Minibinder variants against the Picosynechococcus protein SYNPCC7002_A1590

The starting design was a 70-residue minibinder that laid two helices against SYNPCC7002_A1590, an uncharacterized protein from Picosynechococcus sp. All structures and binding changes described here were computed by a model, and none was measured.

Target sequence, possibly one domain of the protein: MAIRFQALEVVALSVPEAPRPIQEYLQDIDCLVGAIADPERTEKIAPDQYQLKMRPIGFLDLYKFQPIVTLKIWCDRHYQVHIKSLDYQLRGLEPFMKGFKLDVTGRLQPIADEQEQWLLEGEADLQVKLELPPPLWFTPKALVKKTGDRLLREILQRIKGQLLDQLVRDYQVWANGTRENSACGDRLETHP

Starting binder: DMKFDSEEALERYIRRLYRFKRRIRQIWYEFLREPGFGEGEKERLRAGFRRFLANFELLVAGNRRGFAAQ

Structure prediction before any mutation:
């Protein structure tokens, strides 16, 4: 039996005035990732690719696994930031996750409102498809789906909370700091 | 057809199954309390949960019998 879990979250942030425009900040993807993700669990593995090692997750008190997700993150010519999953593994669940697929897409873009004040609008879509293992075959599908959708929503809501708490402050520091202080992306590099 | 290397491994799995059952019962109660369900939908959920409980007992008994037979 196959099942699909999904969650969608949206966010909007007011952008304070600063000496450097928000569009320039969005082009510095390393700074953006540093503001949104936990640097101790995030590693830059290529110019536009980041590997996120999530904390172990329990599902229905039956399974425990650690997701490791590779994301491509880039800013396009219209200053829209894009996120797309490239690869994933679920450590601890390999024998039980036949047919497993994970898709992450996201975007974050600057938009001027009617008063020409800048906003950042974002959205993230997380989808998971899997074939249910035997104990879940006879579990009511509505309950399994509700639990899976809730798990995905909680993941996205945690990321949204980080963005709401961190991004504007990091932008203000970046925009008002010296050029040396604007190198926040160096926090994501692997350290011995 | 689960295979277990020891009685301890079987017992660990059975304990995990009972935690799972408890979790499903909790979610089922939460689901029944959501607004907007008609009586037909609630009855389908109750019937589904009864079938879950019956199949759960068969799963536990089957694993115990399978271990005893190996």
């Amino acid at each position: 039996m196959a099942i699909r879990f999904q969650a969608l979250e949206v966010v909007a942030l007011s952008v304070p005035e600063a000496p450097r425009p928000i569009q320039e900040y969005l082009q510095d993807i390393d700074c953006l990732v540093g503001a949104i993700a936990d640097p101790e669990r995030t590693e830059k593995i290529a110019p536009d690719q980041y590997q996120l090692k999530m904390r172990p997750i329990g599902f229905l008190d039956l399974y425990k696994f650690q997701p490791i997700v590779t994301l491509k993150i880039w800013c396009d010519r219209h200053y829209q930031v894009h996120i797309k999953s490239l690869d994933y593994q679920l450590r601890g669940l390999e024998p039980f996750m036949k047919g497993f697929k994970l898709d992450v897409t996201g975007r974050l873009q600057p938009i001027a409102d009617e008063q020409e004040q800048w906003l950042l609008e974002g959205e993230a879509d997380l989808q998971v498809k899997l074939e249910l293992p035997p104990p879940l075959w006879f579990t009511p599908k509505a309950l399994v789906k509700k639990t899976g959708d809730r798990l995905l929503r909680e993941i996205l809501q945690r990321i949204k909370g980080q963005l709401l708490d961190q991004l504007v402050r990091d932008y203000q520091v970046w925009a008002n700091g010296t050029r040396e202080n604007s190198a926040c992306g160096d926090r994501l590099e692997t350290h011995p | 057809d689960m295979k277990f290397d020891s009685e301890e491994a079987l017992e660990r799995y059975i304990r995990r199954l009972y935690r799972f059952k408890r979790r499903i019962r909790q979610i089922w109660y939460e689901f029944l309390r959501e607004p907007g369900f008609g009586e037909g939908e609630k009855e389908r959920l109750r019937a589904g949960f009864r079938r879950f409980l019956a199949n759960f007992e068969l799963l536990v008994a089957g694993n115990r019998r399978g271990f005893a037979a190996q």

On the binder's first helix, R16, F20, R23 and I24 lay along target L60, D61 and L62, with F20 also reaching target P135, L136 and T139. Binder I27, W28 and F31 gathered around target L143, while binder E30 and loop residue E34 paired with target R150 and K146. From the second helix, binder F52, N55 and L59 surrounded target F138.

Step 1 made E30→Q/E34→K/N55→V in the starting design. The glutamates had formed salt bridges with target R150 and K146, and N55 had rested on target F138. The variant ranked far worse, and the start remained the running best. It could not be placed reliably on the target. Removing negative charge opposite basic residues was a plausible cause, though the valine could have contributed.

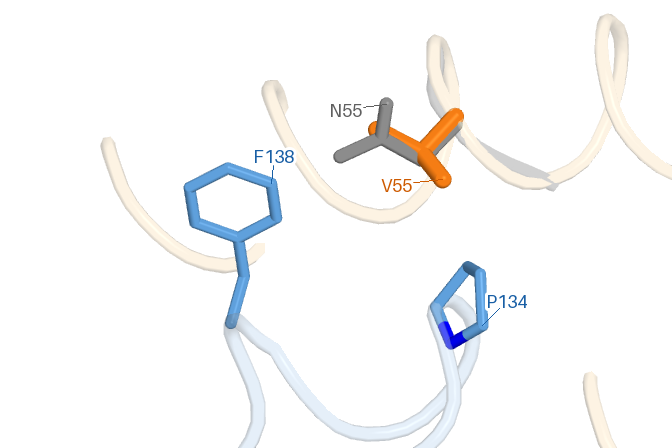
N55→V near target P134 and F138, with the old binder laid onto the new pose, the old side chain gray, the new one orange and target residues blue. Throughout, dashed lines are the polar contacts of just the one model drawn; only those that persist from model to model count as bonds in the text.

Step 2 tried E30→R/N55→M, again replacing the partners of target R150 and F138. The result was a poorer predicted binder and was set aside. Binder M55 still lay against target F138, but R30 put a positive charge near target R150, and binder W28 lost contact with target L143. Trading attraction for repulsion may have hurt in a design where no other acid paired with that arginine.

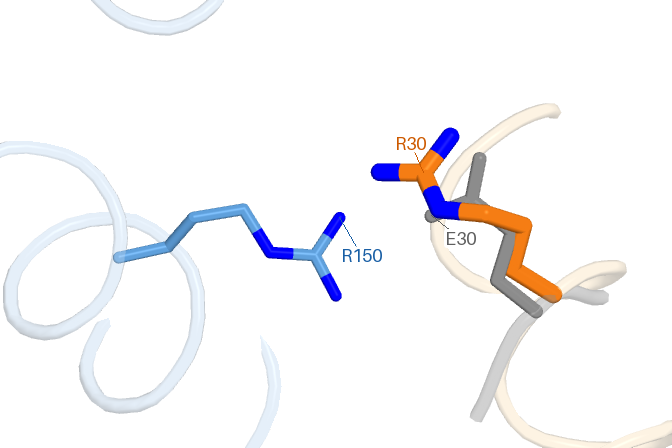
E30→R beside target R150.

In step 3, E34→W/G48→M changed the loop glutamate paired with target K146 and a second-helix glycine that grazed target P140. The pair underperformed badly in silico and was dropped. No dependable binding arrangement emerged, so both the missing charge and the added bulk remained possible explanations.

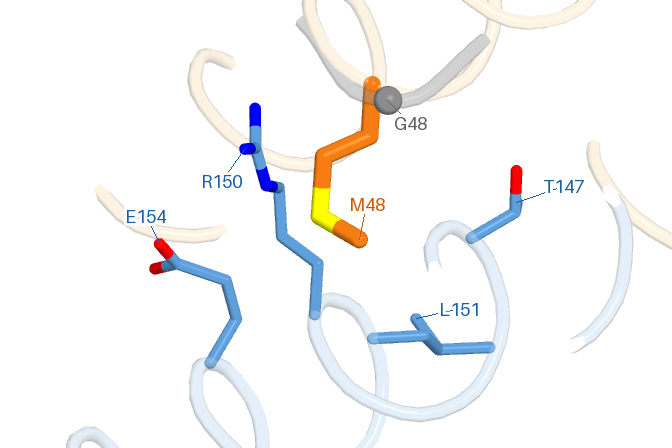
G48→M with target T147, R150, L151 and E154, the old binder overlaid on the new pose.

Step 4 combined I24→W/E30→D/L59→M. Binder I24 had sat against target L60 and T139, E30 had paired with target R150, and L59 had covered target P135 and F138. This variant was expected to be a much weaker binder and was not kept. Its placement was uncertain. Tryptophan may have been too large for the isoleucine's space, but it was not tested alone.

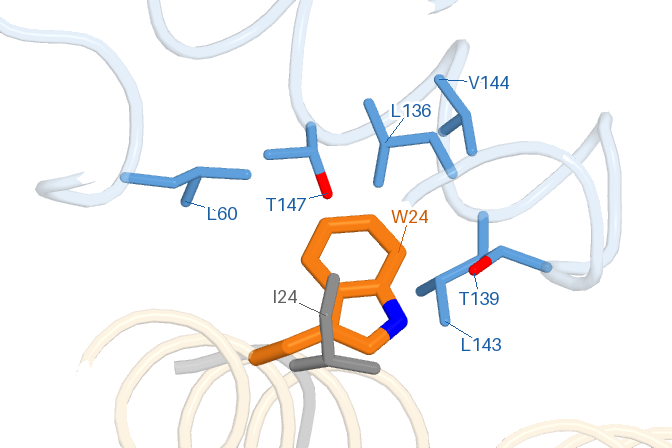
I24→W among target L60, L136, T139, L143, V144 and T147.

Step 5 introduced W28→H/F31→L late in the first helix. Both aromatic residues had touched target L143, and F31 also met target A142 and K146. The design ranked better and became the running best. Binder H28 only brushed target L143, L31 retained target L143 and K146, and binder I24 now reached L143 too. Smaller side chains may have let the helix settle more comfortably, although neither mutation could be credited separately.

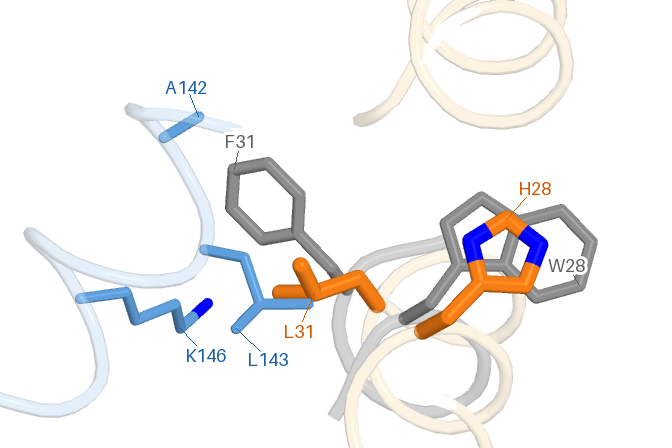
F31→L and W28→H with target A142, L143 and K146.

Step 6 applied F20→M/I27→E/N55→E to that design. Binder F20 had spanned target L60, L62, P135 and L136, while I27 met target L143 and N55 met target F138. A far poorer predicted binder resulted, and it was discarded. Binder E27 formed salt bridges with target K146 and R150, and E55 stayed on target F138, but M20 held only target L62 and P135. Binder I24 also lost target L60 and L143. The thinner hydrophobic packing probably outweighed the new charge pairing.

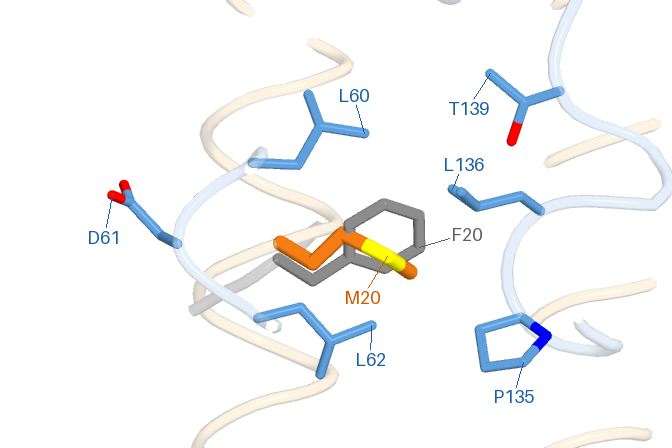
F20→M among target L60, D61, L62, P135, L136 and T139.

Step 7 tested R23→Y/F56→N. The arginine had lain along target L60 and D61, and the second-helix phenylalanine had skimmed target F138. The variant ranked far below the running best, with no trustworthy model of the complex. Tyrosine may have suited the acidic target D61 poorly, or asparagine may have unsettled the binder's second helix.

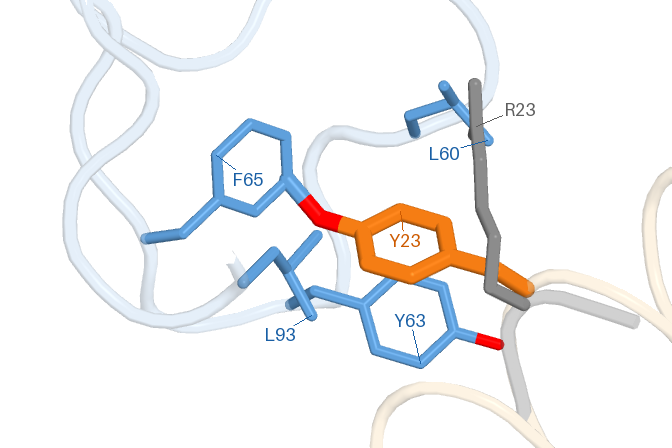
R23→Y with target L60, Y63, F65 and L93, the old binder overlaid on the new pose.

Step 8 made I27→E alone, replacing a hydrophobic contact with target L143. It outperformed the running best in silico and was carried forward. Binder E27 formed salt bridges with target K146 and R150, made a backbone hydrogen bond to K146 and lay against target T147. Binder R23 also gained a salt bridge with target D61, as did binder E30 with target K146. An acid appeared to suit this basic patch, which suggested that the loss in step 6 came from the accompanying mutations.

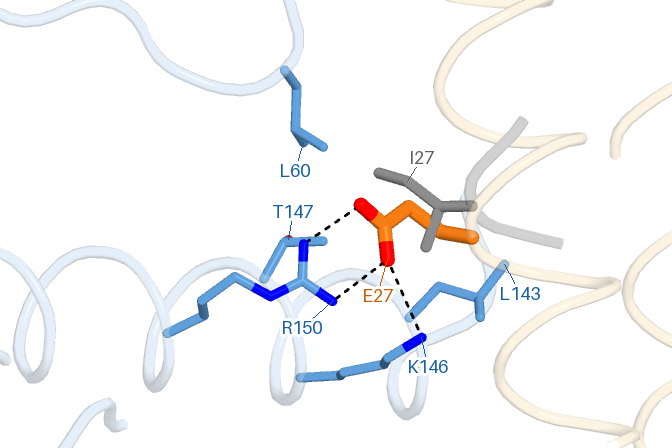
I27→E with target L60, L143, K146, T147 and R150.

In step 9, R16→K changed a first-helix residue resting on target L62. The ranking was about the same, and arginine stayed. Lysine kept that contact, presumably because it offers a similar aliphatic stem. Binder E27 lost its backbone hydrogen bond to target K146 at no evident cost.

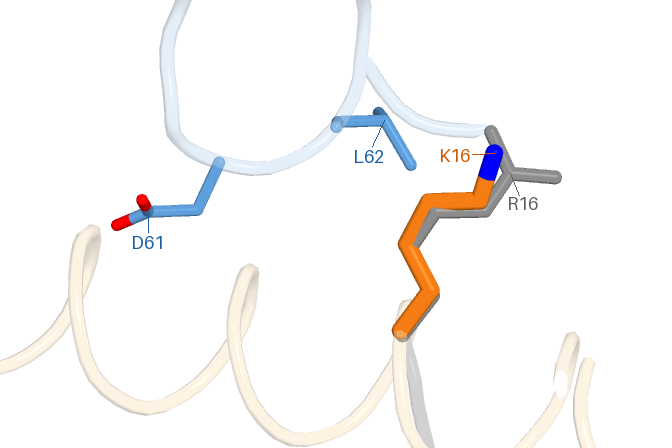
R16→K beside target D61 and L62.

Step 10 brought in E30→R/L31→M/L59→Y. Binder E30 had paired with target K146 and R150, L31 had touched target L143, and L59 had covered target P135 and F138. This was a better predicted binder and became the running best. Binder M31 spread across target A142, L143 and K146, and Y59 extended its coverage to target P134. Binder R30 lay against target R150 despite their like charges, while binder E27 kept its salt bridge to R150 but lost the one to target K146. Broader packing may have driven the gain, and E27, absent in step 2, may have made the arginine tolerable.

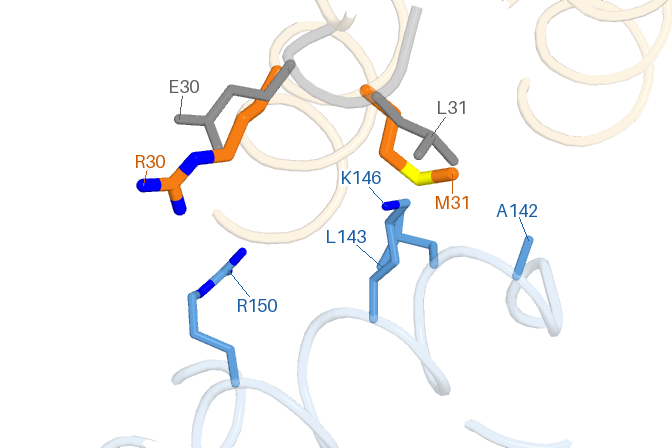
L31→M and E30→R with target A142, L143, K146 and R150.

Step 11, F52→Y, added a hydroxyl to the second-helix ring that sat on target F138, T139 and P140. The mutation ranked worse, so phenylalanine was retained. Tyrosine touched the same residues, while binder E27 slipped off target T147. The contacts gave no clear explanation, though partly burying a polar hydroxyl could have been costly.

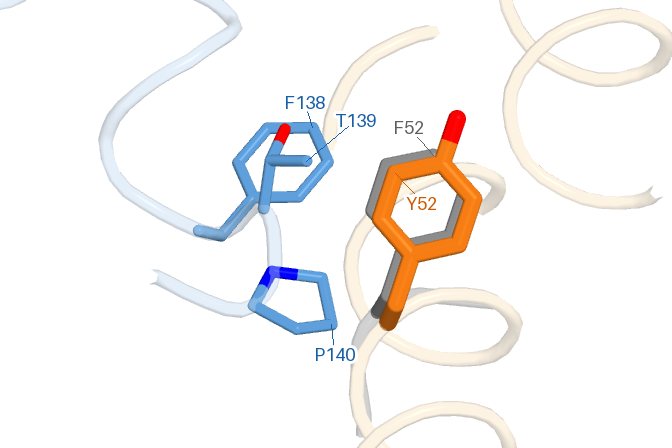
F52→Y against target F138, T139 and P140.

Step 12 used R30→Y to replace the arginine lying against target R150. Predicted binding was essentially unchanged, and the running best stood. Tyrosine only grazed target K146, and binder I24 and E27 lost target L143. Relief from repulsion may have balanced the lost packing, or the position may have mattered little in this background.

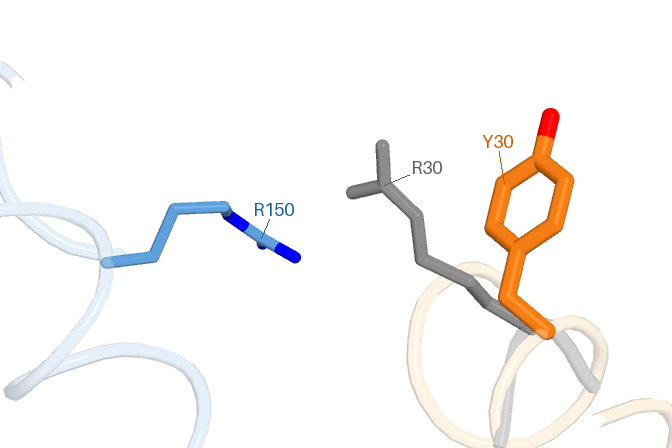
R30→Y with target R150.

Step 13 combined Y13→M/E27→Q/F49→M. Binder E27 had paired with target R150 and touched target L143 and T147, whereas Y13 only brushed target P134 and P135, and F49 target P140. The variant was expected to bind much more weakly and was dropped. Binder Q27 hydrogen-bonded to target T147, M49 settled on target P140, and M13 had no lasting contact. Loss of the salt bridge was a likely contributor, although removing the aromatic rings could also have mattered.

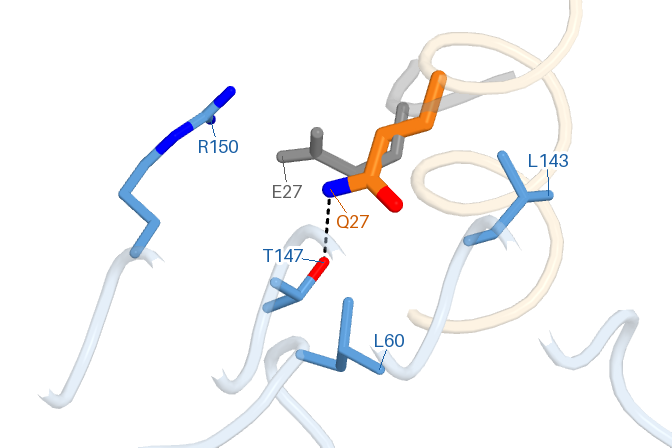
E27→Q with target L60, L143, T147 and R150.

In step 14, F20→N/R23→F/I24→Q altered the cluster around target L60. Binder F20 had also covered target L62, P135 and L136, R23 had paired with target D61, and I24 had reached target T139 and L143. The design underperformed by a wide margin in silico and had no reliable placement. Polar amides probably made poor substitutes on this hydrophobic surface, and phenylalanine could not supply the arginine's charge.

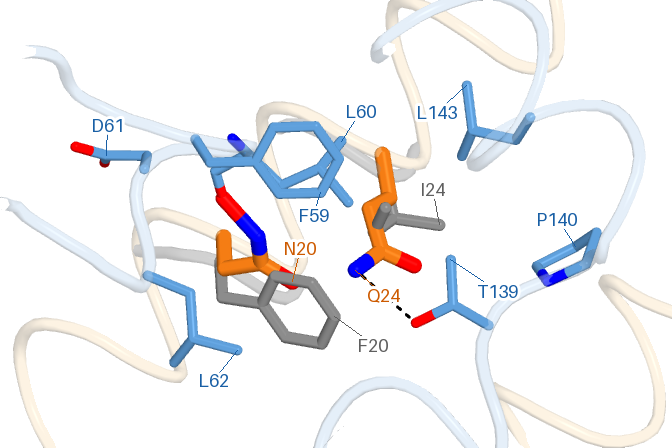
F20→N and I24→Q with target F59, L60, D61, L62, T139, P140 and L143.

Step 15 tried M31→E/G48→I. The methionine had spanned target A142, L143 and K146, and the glycine had scarcely reached target P140. The variant ranked about level with the running best and was not adopted. Binder E31 kept target L143 and formed a salt bridge with target K146, while I48 pressed against target P140. Those gains may have been offset as binder I24 lost target L143 and binder E27 lost target T147.

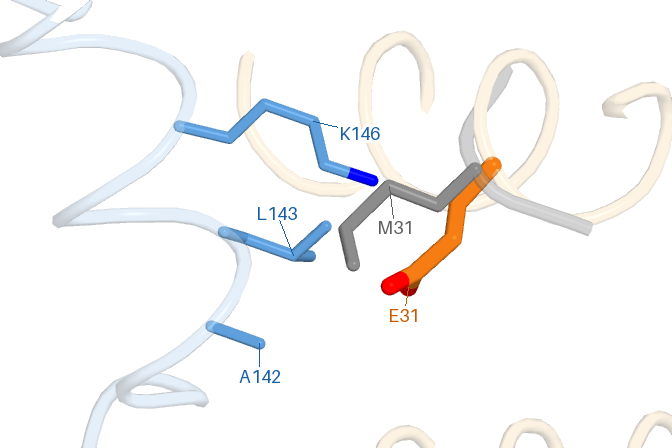
M31→E beside target A142, L143 and K146.

Step 16 made R16→K/R30→E/F49→Y, at residues that had touched target L62, R150 and, faintly, P140, respectively. It performed about equally in silico, leaving the running best in place. Binder K16 kept target L62, Y49 remained marginal, and E30 only skimmed target K146 and R150. Binder E27 regained its salt bridge with target K146. An acid at binder position 30 seemed to add little once E27 served the basic patch.

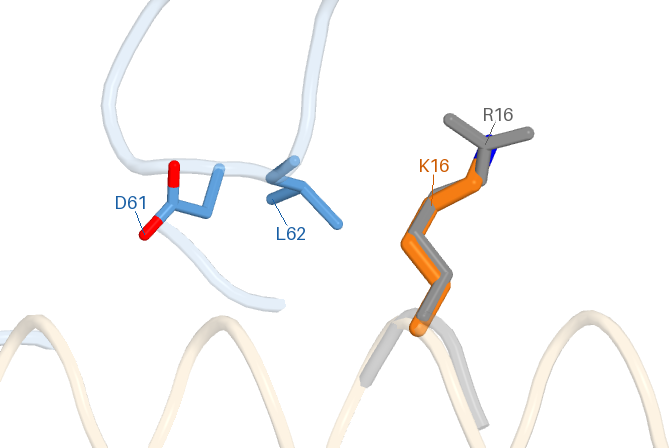
R16→K with target D61 and L62.

Step 17 introduced L17→Y/M31→Y/F52→S. Binder L17 had rested on target P135, M31 on target A142, L143 and K146, and F52 on target F138, T139 and P140. This was a far poorer predicted binder, and its position on the target was unresolved. Serine could hardly replace the packing of a phenyl ring, and the new tyrosines may have crowded the first helix's contact face.

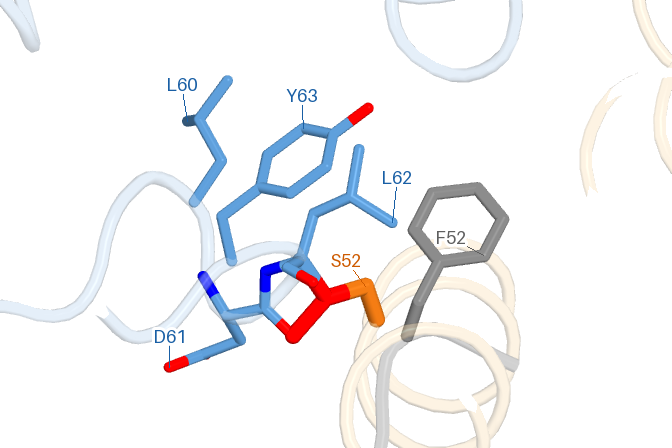
F52→S with target L60, D61, L62 and Y63, the old binder overlaid on the new pose.

Step 18 tested R16→K/I24→V/M31→L. Binder R16 had met target L62, I24 had met target L60, T139 and L143, and M31 had met target A142, L143 and K146. The ranking hardly moved, and nothing was carried forward. Leucine preserved the methionine's contacts, valine lost target L60, and lysine only brushed target D61 and L62. Binder R23 also lost its salt bridge with target D61. Keeping each side chain's chemical character apparently preserved enough of the interface.

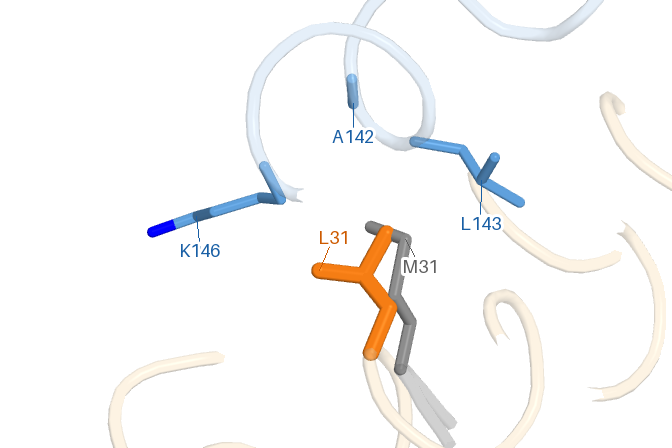
M31→L against target A142, L143 and K146.

Step 19 applied R23→W/E27→W/F49→L, replacing the salt-bridge partners of target D61 and R150 and a residue at the edge of target P140. The variant ranked far worse and was discarded. No credible complex was obtained, but large neutral rings plausibly removed charge pairing and crowded the interface at once.

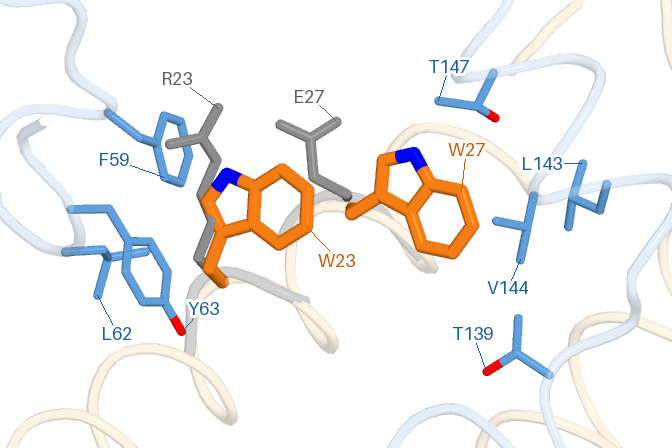
E27→W and R23→W with target F59, L62, Y63, T139, L143, V144 and T147, the old binder overlaid on the new pose.

The best design overall came from step 10 and differed from the start by I27→E/W28→H/E30→R/F31→M/L59→Y. It ranked far better than the start, and its interface was predicted with confidence.

Final binder: DMKFDSEEALERYIRRLYRFKRRIRQEHYRMLREPGFGEGEKERLRAGFRRFLANFELYVAGNRRGFAAQ

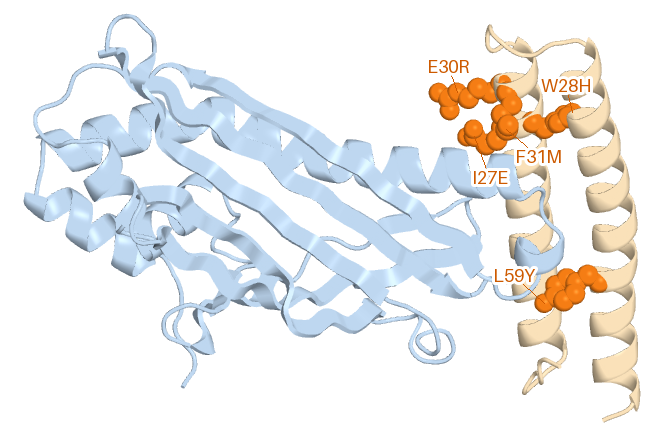
The whole final complex, with the target pale blue, the binder pale orange and the side chains that differ from the start as orange spheres.

For this target, the predictions favored a hydrophobic center bordered by matching charges. Binder F20 and I24 covered the surface running from target L60 and L62 across P135, L136, T139 and L143, which appeared to suit an aromatic ring at position 20 and a modest branched side chain at 24. Binder position 52 preferred phenylalanine to tyrosine against target F138 through P140, with binder N55 and Y59 completing the cover of F138. Glutamate at binder position 27, facing target K146 and R150, was the only improvement isolated to a single mutation. Binder R23 and E34 supplied further charge pairing with target D61 and K146.

The predictions allowed more freedom at the edges of the binder's contact face: arginine or lysine at 16, methionine, leucine or glutamate at 31, and arginine, tyrosine or glutamate at 30 once E27 was present. They disfavored variants that removed the rings at 20 or 52, put aromatics at 23 or tryptophan at 24, or gave up the acids at 27 or 34. Those cautions came from combined mutations, so each is less certain for any one position.